Interviewer: The target is 2-C-methyl-D-erythritol 4-phosphate cytidylyltransferase from Bacteroidota: MSSRSKIAIIVAGGSGQRMGSTVPKQFLELAGKPVLYHTIAAFLAAYEDMHIILVLPEAHKASVATVLTAFDRPPSITLVDGGETRFHSVLNGLKLIKQDAVIFVHDGVRPLVSPALIRTCYEQALAKGSAIPAIALKDSIREVDDEGNMAADRTRFRIIQTPQTFLSEILLPAFDQPYDPLFTDEATVVERFGEEVNLVEGEEQNIKITKPQDLVIAAAFLHQGL

The starting nanobody is: EVQLLESGGGEVQPGGSLRLSCAASGFTDDDGDMSWYRQAPGKQREWVSHINYDGNAKYAESVKGRFTISRDNAKNTLYLQMSSLRAEDTAVYYCARANIDGNTAYLVWGQGTLVTVKP

The predicted pose of the binder on its target:
Amino acid sequence: MSSRSKIAIIVAGGSGQRMGSTVPKQFLELAGKPVLYHTIAAFLAAYEDMHIILVLPEAHKASVATVLTAFDRPPSITLVDGGETRFHSVLNGLKLIKQDAVIFVHDGVRPLVSPALIRTCYEQALAKGSAIPAIALKDSIREVDDEGNMAADRTRFRIIQTPQTFLSEILLPAFDQPYDPLFTDEATVVERFGEEVNLVEGEEQNIKITKPQDLVIAAAFLHQGL
Amino acid sequence: EVQLLESGGGEVQPGGSLRLSCAASGFTDDDGDMSWYRQAPGKQREWVSHINYDGNAKYAESVKGRFTISRDNAKNTLYLQMSSLRAEDTAVYYCARANIDGNTAYLVWGQGTLVTVKP
Repeated sequence: MSSRSKIAIIVAGGSGQRMGSTVPKQFLELAGKPVLYHTIAAFLAAYEDMHIILVLPEAHKASVATVLTAFDRPPSITLVDGGETRFHSVLNGLKLIKQDAVIFVHDGVRPLVSPALIRTCYEQALAKGSAIPAIALKDSIREVDDEGNMAADRTRFRIIQTPQTFLSEILLPAFDQPYDPLFTDEATVVERFGEEVNLVEGEEQNIKITKPQDLVIAAAFLHQGL
Repeated sequence: EVQLLESGGGEVQPGGSLRLSCAASGFTDDDGDMSWYRQAPGKQREWVSHINYDGNAKYAESVKGRFTISRDNAKNTLYLQMSSLRAEDTAVYYCARANIDGNTAYLVWGQGTLVTVKP
């Protein structure tokens, strides 16, 4: 099969305030290297020809040097300014894409995404147009509103992860839509545009680093899988 | 134009010492991290050591305890003090520094300096 260009848009805009540190969370150390190093390394381990577009605040661009010098074989990384929302940040990255591609949109603070999952996402996007990692809920859930709460059938729900992966001819036109606050991820944008989104089985270790304990959990996963 | 120029390579006996230098010029900021890499004959280039502007250093396990990285920020010069050299340390040693040119972040490389540890 002829391979399409492989482009990862890595969104890395968090301030790290929930982590209790002045260092942005994507640059905090995990196993001696920045969180963002592990994220980028997973994509390069999946495909050597992966092009990395890193979307981050201007104030954080100088810190990318620490990420580059963590590699044995450092990549070139395209830097793009973040936007007001996730939608605007992703749009800023998408504006650079002029060729037919498979586009991965990934949280910079998901450092434990596996190369195997990335490859699965690529293959399904080629076959079906999209690949969205998702995992089952393990706990009971309740639907809540101003009036009260009731049981919900957790088997009808999934926890969405990244990389949210699409053919460029699906993702690019979908992001020409005006922003809507209901757009919370790339799948919601594509679905509003009228395209079907397709799930893949995600991975429990593919956690998002949002709190200090998440670094401890992530380190434990790396130890188990190293 | 940004440039990195290494020097100090040469031949040495096992157990010997060498000090490598790397002069940086043309960078628009003075606070970039700097690194040493090496490439042995027939092998891929590998990371050796890294130092940030504040002097915090990290080392590959294979050189830890034998090599010391340092920098002189006033002279924009990076150093690698190598001691207890072994045959497997024979390589071309490259200085590297991150650069941001327009929207692209990448490492700038020097030309390399050959270190040969005689058998």

Designer: Every structure and outcome here comes from computation, not from an assay.

Interviewer: What would you expect from A105F in the binder?

Designer: Expect much weaker binding. In CDR3, A105 forms a backbone hydrogen bond with target I77 and rests against target L79. With phenylalanine, no reliable binding arrangement emerges, perhaps because the ring is hard to accommodate where the backbones meet. The start remains the baseline.

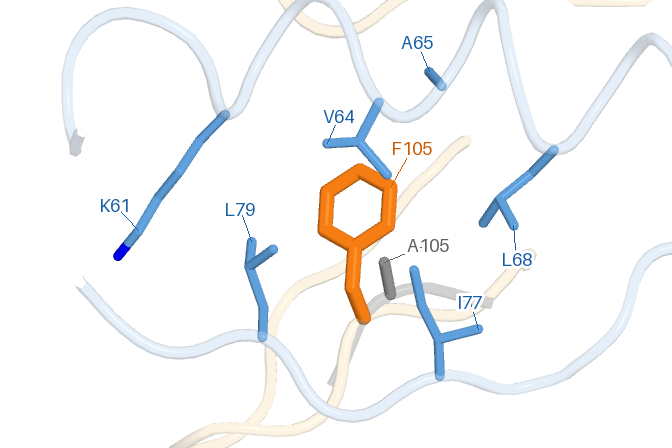
A105F is shown with the old side chain in gray, the new one in orange and target residues, including L68, I77 and L79, in blue. Here and below, any dashes link polar atoms that lie close in one sampled model; the discussion ignores those that don't recur across predictions.

Interviewer: Does A57T leave binding unchanged?

Designer: Yes, predicted binding is about the same. Neither side chain at this CDR2 position keeps contact with the target. Binder D33 picks up a contact with target A65, but the swap is not kept.

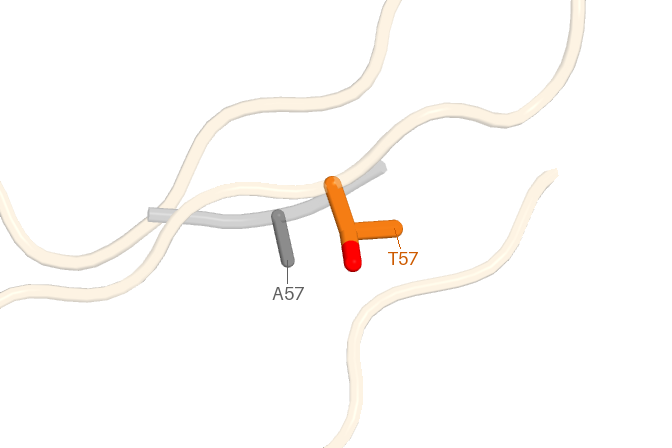
A57T is shown, with no target residue near enough to draw.

Interviewer: Does K58F make a better or a worse binder?

Designer: A far worse one, by prediction. K58 in CDR2 forms a salt bridge with target E29 and a hydrogen bond to the backbone of target G32. Phenylalanine can supply neither, which may explain why the nanobody can no longer be placed with confidence. Lysine stays.

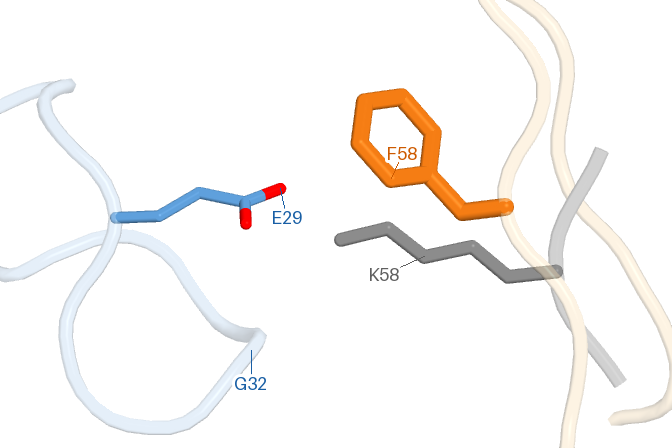
K58F is shown with target E29 and G32.

Interviewer: What should I expect from A98Y+T104I?

Designer: Expect stronger binding, probably. In CDR3, A98 touches only target A65, whereas tyrosine lies along the target helix against A62, V64, A65 and L68 and hydrogen-bonds to the backbone of K61. Binder T104 only grazes target S76 and I77, while isoleucine settles against the target strand at T78. Binder D33 also trades its hydrogen bond to target T66 for contact with A65. Fuller packing plausibly helps, though this design cannot divide the credit. Both swaps enter the baseline.

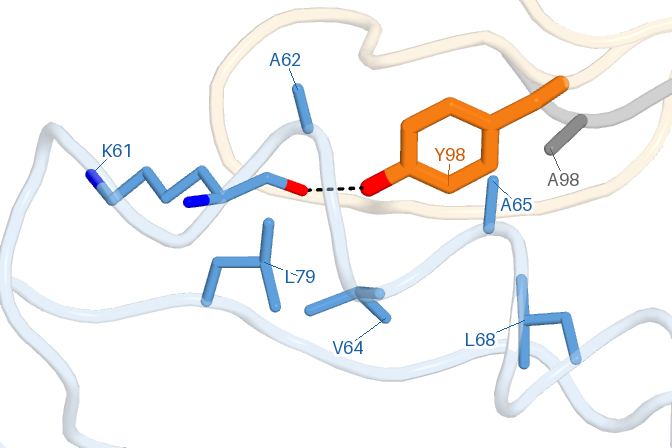
A98Y is shown with target K61, A62, V64, A65 and L68.

Interviewer: Does N99R leave binding where it is?

Designer: No, predicted binding goes up. Neither residue at this CDR3 position holds a lasting contact with the target. Its neighbor I100 gains packing against target K61, so the effect may be indirect, but the contacts do not settle the cause. R99 is carried forward.

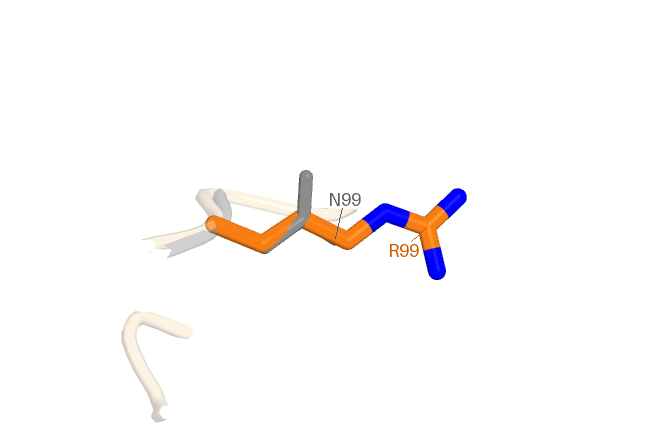
N99R is shown, with no target residue close enough to appear.

Interviewer: Is the binder better or worse with D33L?

Designer: Better, according to the prediction. At this CDR1 position, both aspartate and leucine lie against target A65, and a nonpolar side chain probably suits that methyl group better than a charged one. Elsewhere, binder K58 regains its hydrogen bond to target G32, while binder Y37 loses one to the backbone of target T69. L33 joins the baseline.

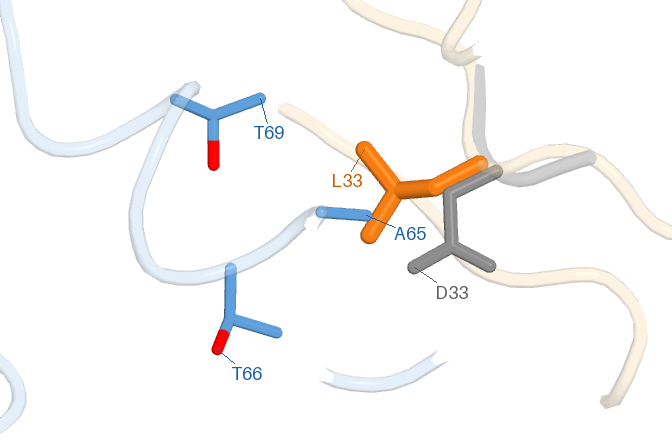
D33L is shown with target A65, T66 and T69.

Interviewer: What would you expect from L33D+Y98A?

Designer: Expect much weaker binding. Both positions return to their starting residues. Aspartate hydrogen-bonds to target T66 in place of leucine's contact with A65, and alanine keeps only A65 of tyrosine's spread along the target helix. Binder H50 also loses its hydrogen bond to target T69, and framework residues Y37 and W47 lose some packing. The polar bond to T66 seems a poor exchange for all this, and the baseline stands.

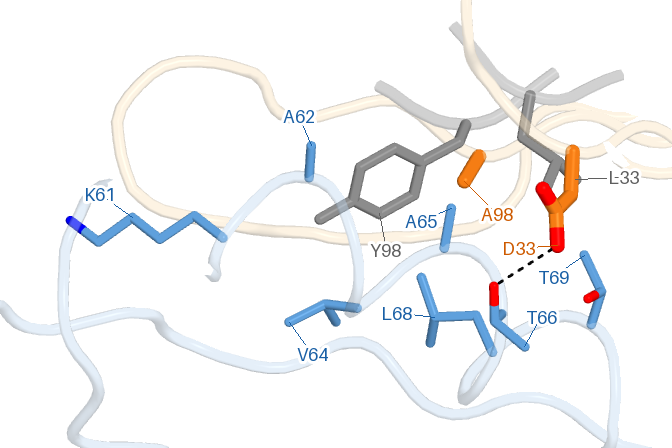
L33D+Y98A is shown with target residues including K61, A65, T66 and L68.

Interviewer: Does I100P leave binding unchanged?

Designer: No, modelled binding drops sharply. I100 in CDR3 leans on target K61 and L79, while proline makes no lasting contact. Losing that packing is a likely cause, and proline's rigid backbone may also distort the loop. Isoleucine stays.

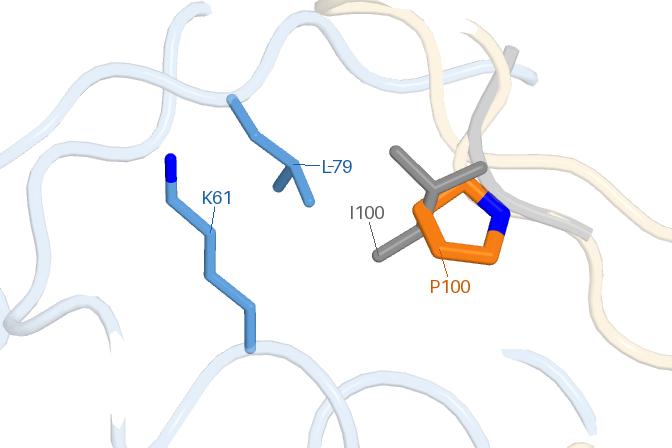
I100P is shown with target K61 and L79.

Interviewer: Would N103W+A105F give a better or a worse binder?

Designer: A worse one, as computed. Both positions keep their backbone hydrogen bonds to the target strand. Tryptophan adds contact with target L96, and phenylalanine reaches target V64, A65, L68 and I77 as well as L79. However, binder Y37 loses its hold on target F71 and D72, and binder W47 leaves target T69. Binder Y98 now reaches target P74 and P75, suggesting that the added bulk shifts the nanobody at the framework's expense. Neither swap is kept.

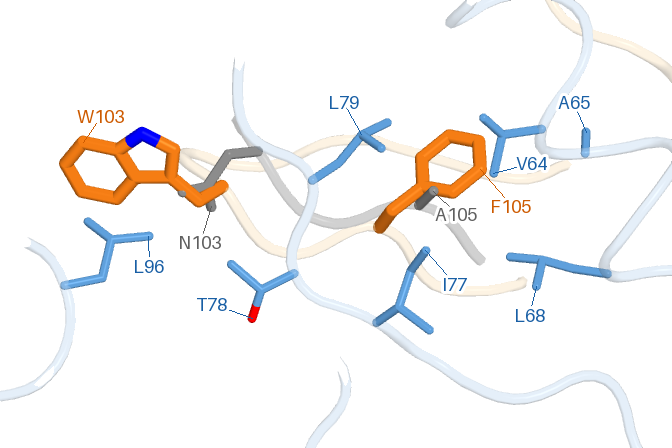
N103W+A105F is shown with target residues including L68, I77, L79 and L96.

Interviewer: What do you expect from N103R?

Designer: Expect roughly unchanged binding. Arginine preserves asparagine's backbone hydrogen bond with target L79, which needs no particular side chain. Its added contact with target L96 brings no evident benefit, so the baseline keeps N103.

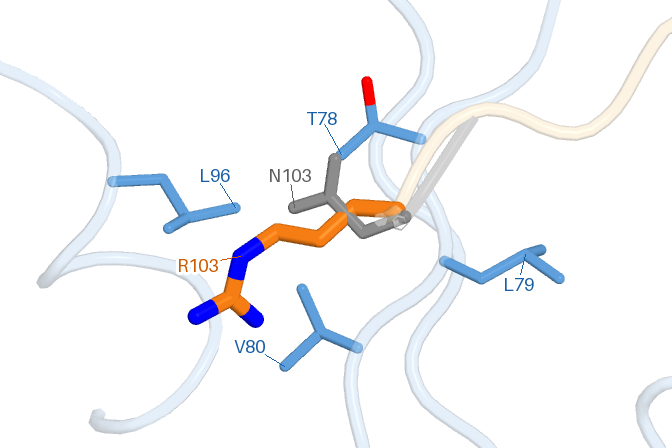
N103R is shown with target T78, L79, V80 and L96.

Interviewer: Does binding stay the same with Y98W+Y106M?

Designer: No, it is predicted to fall steeply. In the baseline, Y98 fits along the target helix and Y106 rests on target S76. With both replaced, no convincing complex is found. Tryptophan is bulkier than tyrosine and lacks its hydroxyl, but either swap could be responsible. Both tyrosines stay.

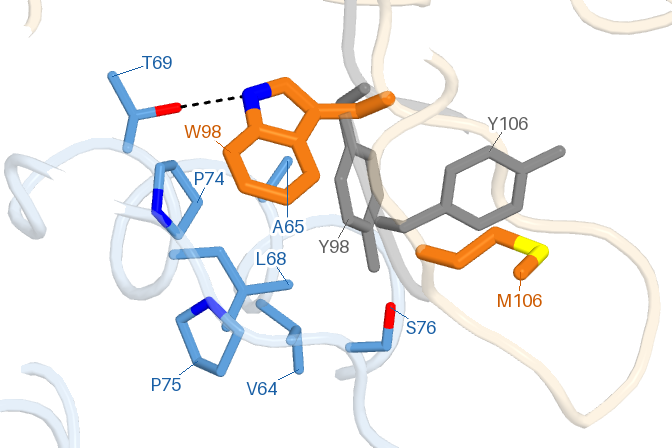
Y98W+Y106M is shown with target residues including A65, L68, P74 and S76.

Interviewer: Is Y98E a change for better or worse?

Designer: Much worse, in the prediction. Glutamate still touches target A65 and L68, but loses A62, V64 and the hydrogen bond to K61. Binder Y37, H50 and I104 lose packing too. A charged group probably suits this largely nonpolar patch less well than an aromatic ring does. The baseline holds.

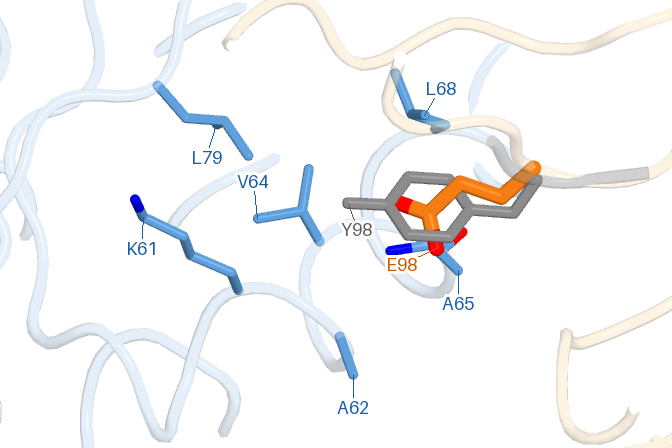
Y98E is shown with target K61, A62, V64, A65 and L68.

Interviewer: What would you expect with S35R?

Designer: Expect far weaker binding. Binder S35 in CDR1 only brushes target T69, and with arginine the binding arrangement becomes uncertain. There may be too little room for a long, charged side chain. Serine is retained.

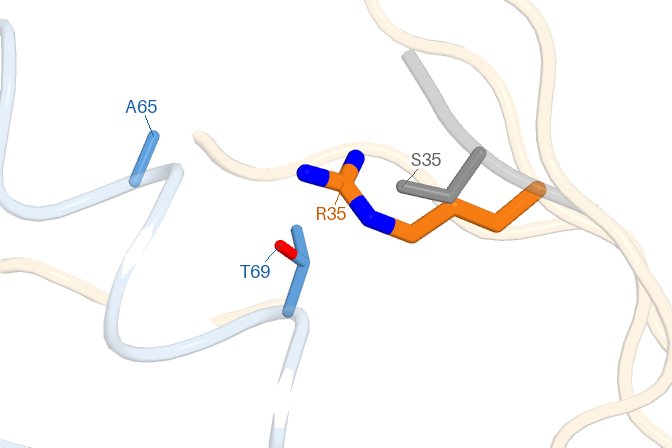
S35R is shown with target A65 and T69.

Interviewer: Does A105V+L107V leave binding unchanged?

Designer: No, computed binding goes down heavily. Binder A105 pairs with the target strand at I77, and binder L107 nestles against target L68, T69 and P74. The valines yield no dependable complex. Branching might crowd position 105, or shortening might leave a gap at 107, but the effects cannot be separated. Neither is carried forward.

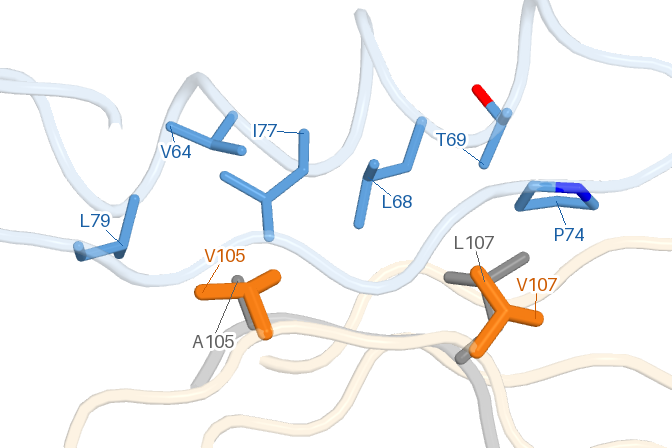
A105V+L107V is shown with target residues including L68, P74, I77 and L79.

Interviewer: Does I100L make the binder better or worse?

Designer: Neither; predicted binding stays comparable. Leucine meets target K61 and L79 just as isoleucine does, so a similar nonpolar side chain appears sufficient. The baseline keeps I100.

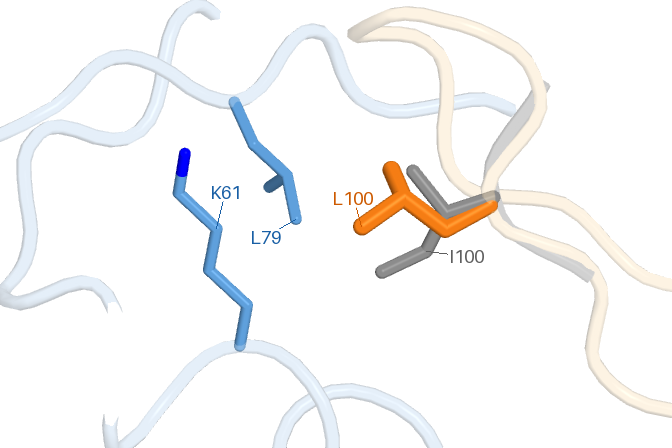
I100L is shown with target K61 and L79.

Interviewer: Which design is best overall?

Designer: The one carrying D33L+A98Y+N99R+T104I, which has a confidently modelled interface and is predicted to bind far better than the start: EVQLLESGGGEVQPGGSLRLSCAASGFTDDDGLMSWYRQAPGKQREWVSHINYDGNAKYAESVKGRFTISRDNAKNTLYLQMSSLRAEDTAVYYCARYRIDGNIAYLVWGQGTLVTVKP

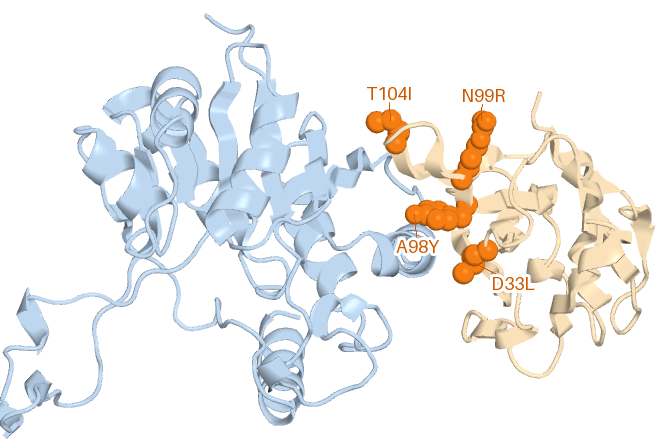
The whole final complex is shown with the target in pale blue, the binder in pale orange and side chains that differ from the start as orange spheres.

Interviewer: So what does this target want from a binder?

Designer: The predictions favor a CDR3 that covers the target helix while pairing with the neighboring strand. On the binder, that means tyrosine at 98, isoleucine or leucine at 100, and backbone hydrogen bonds from 103 and a small A105, with I104 and L107 packing alongside. They also favor nonpolar leucine at 33, lysine at 58 facing target E29 and, for unclear reasons, arginine at 99. Binder Y37, W47, H50 and W109 hold the target stretch from T69 to P74.

Binder positions 57 and 103 appear to allow some variation. The predictions argue against long side chains at 35, bulk at 105, an acid at 98, proline at 100 and replacing the charge at 58 with a ring. Nor do they reward extra contacts that come at the cost of the framework's grip.